Substitutions in a nanobody against a DUF1203 domain-containing protein

The starting design was a nanobody (VHH) modelled against a DUF1203 domain-containing protein, where it sat across a helix, a neighbouring strand and loop, and the N-terminal segment. Structures and effects on binding were both computed with a model rather than measured. Numbering runs sequentially along each chain and follows no antibody scheme.

Target sequence: MVTTTRTAFLIRPLPAEVLADLRRTDRDAGGQPPERHRAGGGEPLRCCLRDAEPGEPLLLFGYAPPLPPGPYREVGPVFAHASACAGPADGAGYPAGWRGRAQVLRAYDDRGRIVGGRRHDGDAPETVIADLFADPAVRVLHSRNVVYGCWMFAVVRS

Starting design: QVQLVESGGGLVQAGGSLRLSCAASGRTFSRLALAWFRRAPGKEREFVAAINWNGSSTYYTDSVKGRFTISRDHAKNTVSLQMNSLRPEDTAVYYCAAPGRDRAGGRYRTSWGQGTRVTVSA

The predicted pose of the binder on its target:
Amino acid sequence: MVTTTRTAFLIRPLPAEVLADLRRTDRDAGGQPPERHRAGGGEPLRCCLRDAEPGEPLLLFGYAPPLPPGPYREVGPVFAHASACAGPADGAGYPAGWRGRAQVLRAYDDRGRIVGGRRHDGDAPETVIADLFADPAVRVLHSRNVVYGCWMFAVVRS
Amino acid sequence: QVQLVESGGGLVQAGGSLRLSCAASGRTFSRLALAWFRRAPGKEREFVAAINWNGSSTYYTDSVKGRFTISRDHAKNTVSLQMNSLRPEDTAVYYCAAPGRDRAGGRYRTSWGQGTRVTVSA
């Protein structure tokens, strides 16, 4: 019998508390107020992991995905709903609407240092996630757009 | 690139079982995660299960958890999907997938097999 260890991974969106704090303080990770926009359509919303429909009220702001202190921390632009939303669909693993979209997964260790990275075409990202988490040093993955490098979501072991 | 060949599909009654196999071969058949996806008529391919290269971790979509088991045999370079308690909703063409490995020259494309048809009758 082939022995398997059951491990799940979880897709983590922009945390709701970050948006709540942003709405209350009007200051993003860089100390700047968010930009307020009406969606043209297609903006990738990090709060619920889907593309915006035309006309939705959005925020564009600087976000620092959490990592231990160190030189690998980054601040970069993300879109999210301007008001609270329901978040990612219940029971969803990888965001279905973002399949087929190429991404880079960066792997970070428990000190927040990059220890790996893989590009994928978006068709079967679960295979790449599984390969990266085969290294026990990997604590978290960040999915980033290929061309502009913007952060999309995090992946953790469950 | 790895080449993937699925086998084991067929017709089965609801409540029955099937075991699918995916054989990996080619110049780079080394340590790769493998996954099963399926496509029902008129629908997009959906994720079913994945197993990492050394077999230590498995992942399942919710609708098959507890009924399907993914496993691998390194000696034969195969991955299997044991499908128990089959339902008519499991009717689909099942595909094996492997990640792209070579980042040089943009070789990051998923490798797919040709698929094996599973039909579950009421």
């Amino acid at each position: 019998m082939v022995t398997t260890t059951r491990t799940a991974f979880l897709i983590r969106p922009l945390p709701a508390e970050v948006l709540a704090d942003l709405r209350r303080t009007d200051r993003d990770a860089g100390g700047q107020p968010p930009e307020r926009h009406r969606a043209g359509g297609g903006e990738p919303l990090r709060c619920c992991l889907r593309d915006a429909e035309p006309g939705e009220p959005l925020l564009l702001f600087g976000y620092a995905p959490p990592l231990p202190p160190g030189p690998y921390r980054e601040v970069g632009p993300v879109f999210a709903h301007a008001s609270a939303c329901a978040g990612p669909a219940d029971g969803a693993g990888y965001p279905a609407g973002w399949r087929g979209r190429a991404q880079v997964l960066r792997a970070y260790d428990d000190r927040g240092r990059i220890v790996g990275g893989r590009r994928h075409d978006g068709d079967a990202p679960e295979t790449v996630i599984a390969d990266l988490f085969a290294d026990p040093a990997v604590r978290v993955l960040h999915s980033r757009n290929v061309v502009y490098g913007c952060w999309m979501f995090a992946v953790v072991r469950s | 690139q790895v080449q993937l060949v699925e086998s084991g599909g067929g017709l089965v009654q609801a409540g029955g079982s099937l075991r699918l196999s995916c054989a990996a071969s080619g110049r780079t058949f080394s340590r790769l995660a493998l996954a099963w996806f399926r496509r029902a008529p008129g629908k997009e391919r959906e994720f079913v299960a994945a197993i990492n290269w050394n077999g230590s971790s498995t992942y399942y979509t919710d609708s098959v958890k507890g009924r399907f088991t993914i496993s691998r045999d390194h000696a034969k370079n195969t991955v299997s999907l044991q499908m128990n308690s089959l339902r008519p909703e499991d009717t689909a063409v099942y595909y094996c997938a492997a990640p792209g490995r070579d980042r040089a020259g943009g070789r990051y494309r998923t490798s797919w097999g040709q698929g094996t048809r599973v039909t579950v009758s009421a």

On the target helix, the binder's Ala33 and Pro99 packed against Thr127, its Phe47 against Glu126, and its Asn52 against Ala130 and Ala134. Ala33 also made a backbone hydrogen bond to target Asp131, while framework residues Phe37 and Trp112 covered target Ala124. CDR2 met the N-terminal segment through Ser56 and Tyr59, and CDR3 followed the target from Arg118 to Asp121 through Gly100, Arg101, Tyr108 and Thr110. Each step made one substitution in the running best, initially this design, and was compared with it.

The first step changed proline 99 to leucine in CDR3 and gave a far poorer predicted binder. Proline had rested on target Thr127, whereas the variant could not be placed with confidence. Because the proline ring restricts the backbone, its loss may have altered the shape of the loop.

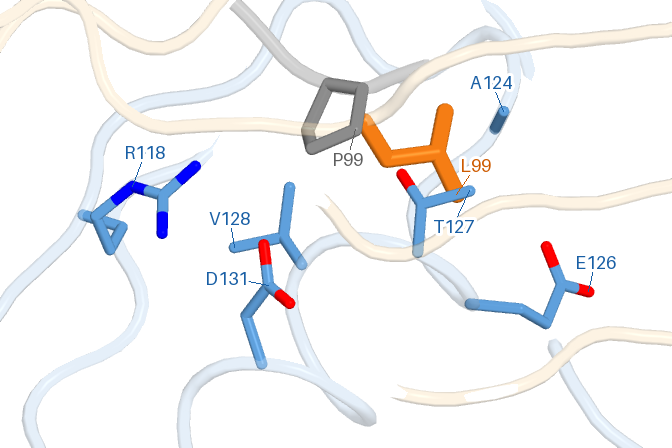
Proline 99 (gray) to leucine (orange), overlaid on the earlier pose, with target residues including Thr127, Val128 and Asp131 in blue. Throughout, dashed lines are the polar contacts of just the one model drawn; only those that persist from model to model count as bonds in the text.

Changing proline 99 to glutamine also came out far behind in the prediction. No reliable binding arrangement emerged to show what became of the contact with target Thr127. A flexible polar side chain evidently served no better than a hydrophobic one.

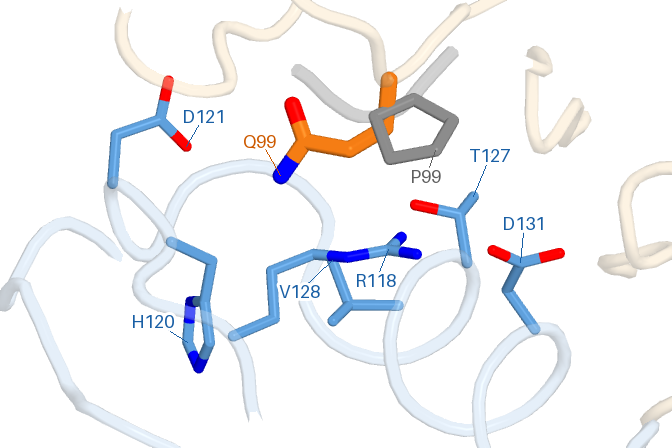
Proline 99 to glutamine, shown with target Arg118, Thr127 and Asp131.

The substitution of proline 99 to alanine was predicted to be severely damaging, and it left the binder's position uncertain. Alanine is too small for crowding to be a likely cause, which suggested that the ring itself mattered, through its rigidity or its fit against target Thr127.

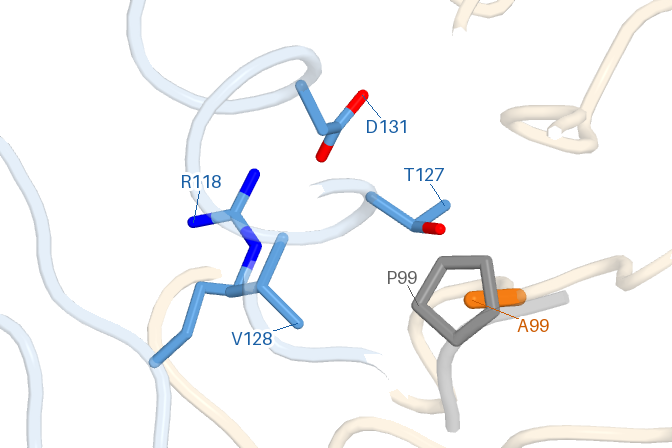
Proline 99 to alanine, beside target Arg118, Thr127, Val128 and Asp131.

In CDR2, serine 57 to arginine made predicted affinity much lower. Serine had only grazed target Thr5 and Thr7, and the variant had no dependable placement. With so little contact to lose, the likelier difficulty was accommodating a long, charged side chain beside the N-terminal segment.

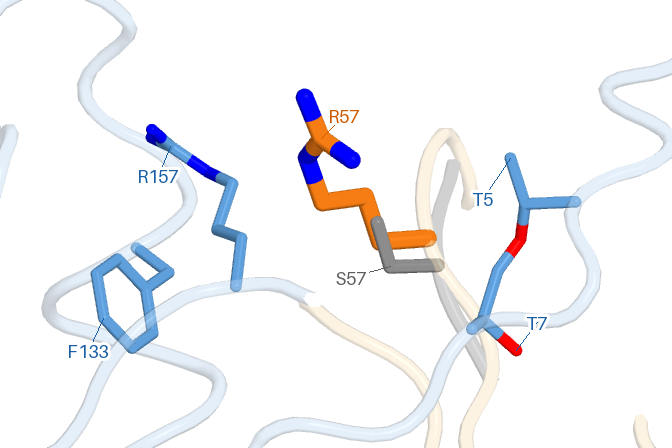
Serine 57 to arginine, with target Thr5, Thr7, Phe133 and Arg157.

The next step, leucine 32 to tyrosine in CDR1, produced a better predicted binder, which became the running best. Both residues made only marginal contact with target Asp131, so the contacts did not explain the gain. Tyrosine's more polar ring may have suited a position near an acidic side chain.

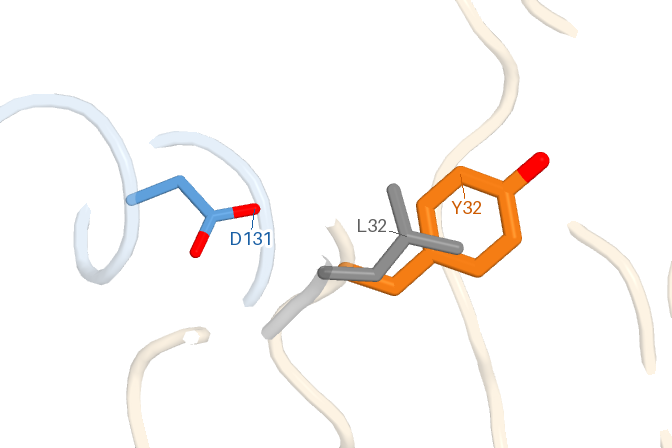
Leucine 32 to tyrosine, next to target Asp131.

With Tyr32 in place, tyrosine 108 to tryptophan in CDR3 was predicted to be tolerated, with no clear gain, and was not kept. Tyrosine had packed against target Arg119, His120 and Asp121 and hydrogen-bonded to Arg119. Tryptophan retained the packing and reached target Ala102, but lost the hydrogen bond. More aromatic surface thus appeared to bring no net benefit.

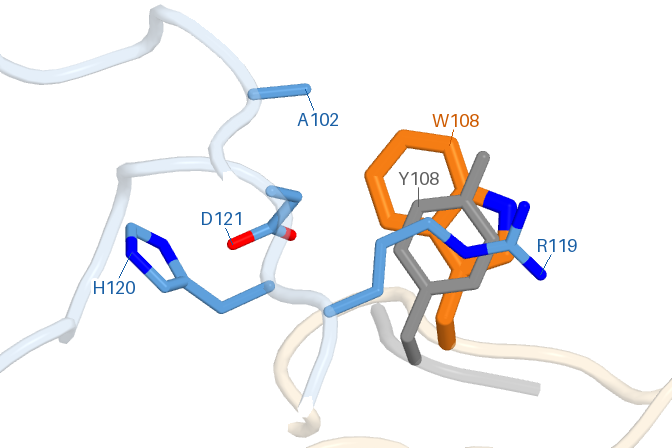
Tyrosine 108 to tryptophan, among target Ala102, Arg119, His120 and Asp121.

Tyrosine 59 to asparagine, in CDR2, was predicted to be very harmful. The ring had lain against target Thr7, Ala8, Phe9 and Ala130, spanning the N-terminal segment and the helix. The variant yielded no convincing complex, probably because a short amide could not cover that largely nonpolar patch.

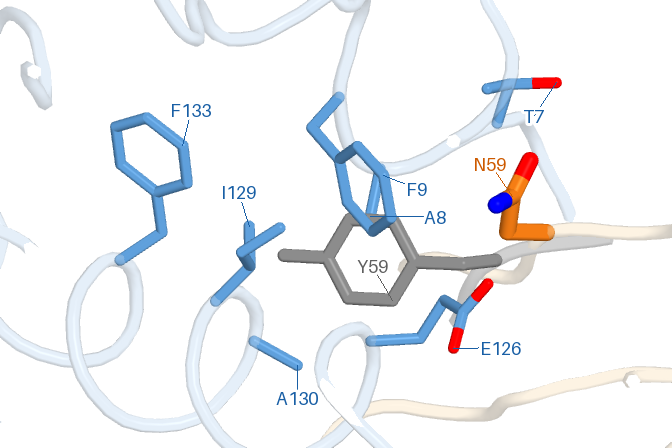
Tyrosine 59 to asparagine, with target residues including Thr7, Ala8, Phe9 and Ala130.

Changing alanine 35 to proline at the end of CDR1 gave a much poorer predicted binder. Alanine had scarcely reached target Thr127, and the variant's binding position was unresolved. Proline lacks a backbone amide hydrogen and often disrupts strands, so it may have distorted the nanobody itself.

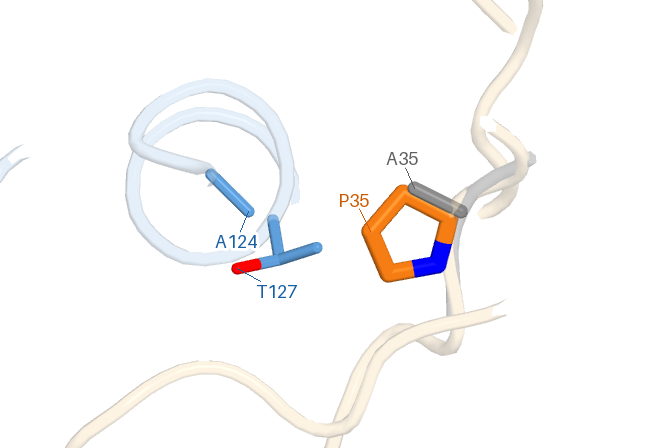
Alanine 35 to proline, superimposed on the earlier pose near target Ala124 and Thr127.

Arginine 109 to lysine in CDR3 left predicted affinity about the same, and the running best was unchanged. Each side chain carried a positive charge and lightly brushed target Asp121. Elsewhere, binder Asp102 gained a salt bridge to target Arg118, without evident overall benefit.

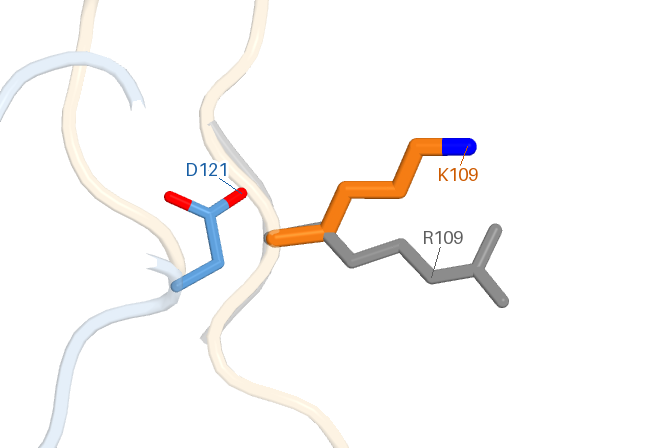
Arginine 109 to lysine, beside target Asp121.

At the same position, arginine 109 to glutamate came out far behind in the prediction, and no trustworthy pose was obtained. The reversed charge may have been repelled by target Asp121. Taken with the lysine result, this suggested that charge mattered here even though direct contact was slight.

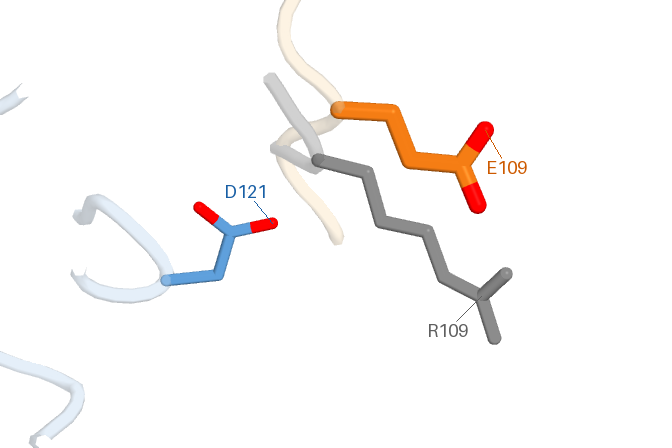
Arginine 109 to glutamate, shown with target Asp121.

The substitution of alanine 50 to arginine in CDR2 was predicted to be highly damaging. Alanine had sat just within reach of target Glu126 and Ala130, while the variant had no well-defined placement. Although arginine could in principle pair with Glu126, there was probably too little room for it against the helix.

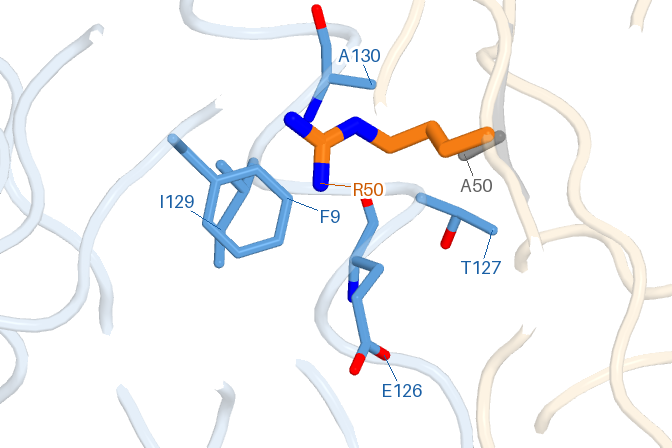
Alanine 50 to arginine, overlaid on the earlier pose with target Phe9, Glu126, Thr127 and Ala130.

Asparagine 52 to aspartate, also in CDR2, was predicted to be advantageous and joined Tyr32 in the running best. Asparagine had packed against target Ala130 and Ala134, and aspartate kept only the Ala134 contact, so added packing was not the explanation. As the two side chains are nearly identical in shape, the negative charge or altered hydrogen bonding may have been responsible, though no salt bridge was seen.

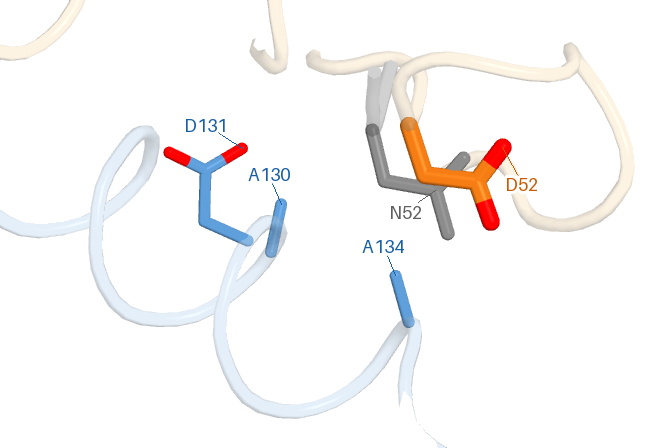
Asparagine 52 to aspartate, by target Ala130, Asp131 and Ala134.

After arginine 101 to serine in CDR3, predicted affinity was far lower. Arginine had stood close to target Arg118, an apparently unfavorable pairing of like charges, yet without it the binder could not be reliably positioned. That contact did not account for the result. Arg101 may have supported the loop or complemented acidic residues on the target helix.

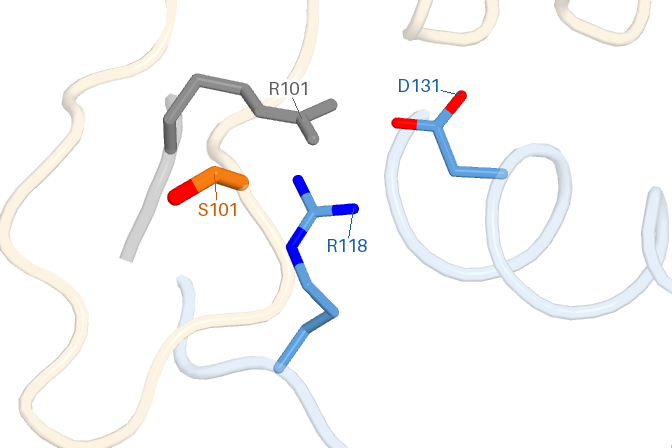
Arginine 101 to serine, laid over the earlier pose with target Arg118 and Asp131.

Changing tyrosine 108 to valine came out ahead in the prediction and was carried forward with Tyr32 and Asp52. Tyrosine had covered target Arg119, His120 and Asp121, whereas valine packed only against Arg119. Since tryptophan had brought no gain, broad aromatic coverage seemed unnecessary. The compact, branched valine may instead have favored a suitable backbone conformation.

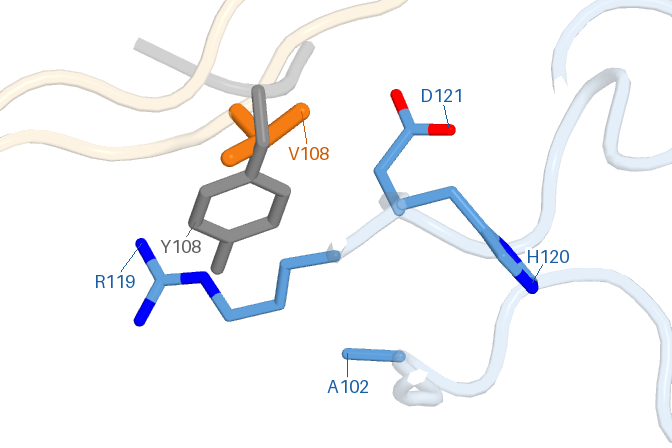
Tyrosine 108 to valine, with target Ala102, Arg119, His120 and Asp121.

Proline 99 to tyrosine made a far poorer predicted binder. Proline had still packed on target Thr127 in the running best, and the variant gave no credible arrangement. An aromatic side chain therefore fared like the small, aliphatic and polar ones, consistent with a specific need for proline's geometry.

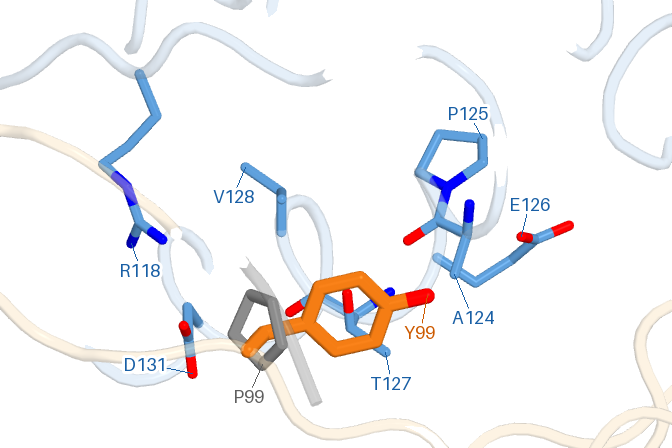
Proline 99 to tyrosine, superimposed on the earlier pose near target Arg118, Thr127, Val128 and Asp131.

In CDR2, serine 56 to histidine was predicted to be harmless but offered no clear advantage, so serine stayed. Both residues formed a backbone-to-backbone hydrogen bond with target Thr5, an interaction that needs no particular side chain. Binder Thr58 also gained a backbone bond to Thr5, with no apparent overall effect.

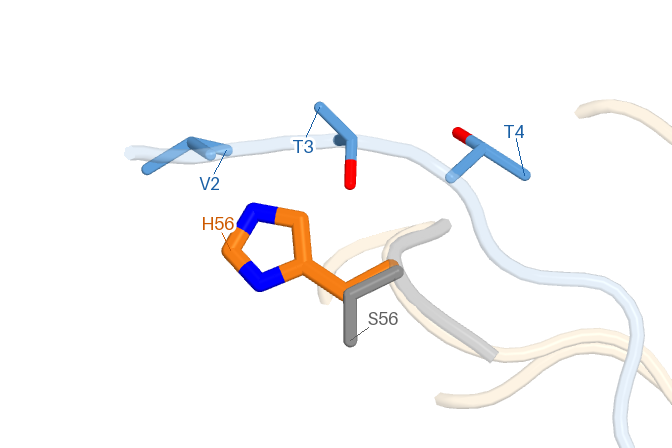
Serine 56 to histidine, alongside target Val2, Thr3 and Thr4.

Serine 56 to aspartate came out about level in the prediction and was not adopted. The main-chain hydrogen bond to target Thr5 again persisted. Similar results for serine, histidine and aspartate implied that this position contributed mainly through its backbone.

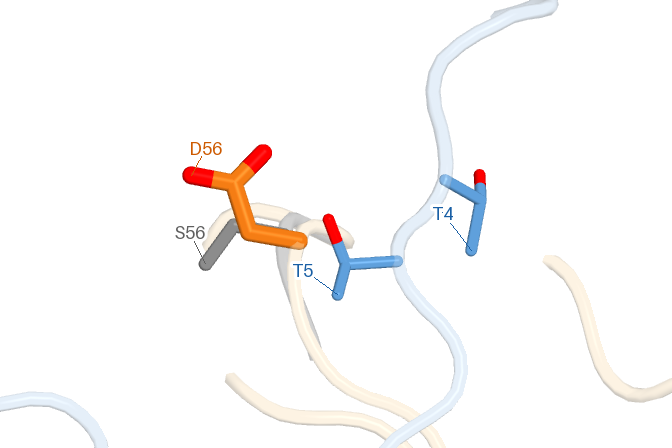
Serine 56 to aspartate, alongside target Thr4 and Thr5.

The best design overall combined leucine 32 to tyrosine, asparagine 52 to aspartate and tyrosine 108 to valine. It was a far better predicted binder than the starting design, although its interface was modelled with only moderate confidence.

Final design: QVQLVESGGGLVQAGGSLRLSCAASGRTFSRYALAWFRRAPGKEREFVAAIDWNGSSTYYTDSVKGRFTISRDHAKNTVSLQMNSLRPEDTAVYYCAAPGRDRAGGRVRTSWGQGTRVTVSA

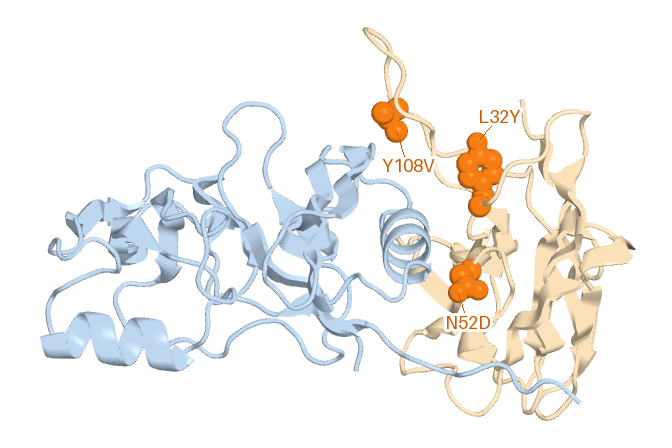
The whole final complex, with the target in pale blue, the binder in pale orange and the side chains that differ from the start as orange spheres.

Taken together, the predictions favored a binder that fitted closely against the target helix and held the segments on either side with backbone hydrogen bonds. The clearest side-chain preferences were for proline at binder position 99, against target Thr127, and a broad ring such as tyrosine at 59, over target Thr7 to Phe9 and Ala130. The binder's Ala33, Phe37, Phe47 and Trp112 supplied further packing. Its Thr58 bonded to target Thr7, its Gly100, Gly106 and Thr110 bonded along target Arg118 to Asp121, and its Asp102 formed a salt bridge with target Arg119. These supporting positions were not varied, so their preferences remained untested.

Elsewhere in the binder, the predictions favored tyrosine at 32, aspartate at 52, compact valine over an aromatic residue at 108, arginine at 101 and a positive charge at 109, while position 56 accepted each side chain tried. They disfavored replacing Pro99, shrinking Tyr59 or Arg101 to a short polar residue, introducing proline at 35, reversing the charge at 109, and putting bulky arginine in place of the small residues at 50 and 57. Light contact with this target did not mean that a position was free to change.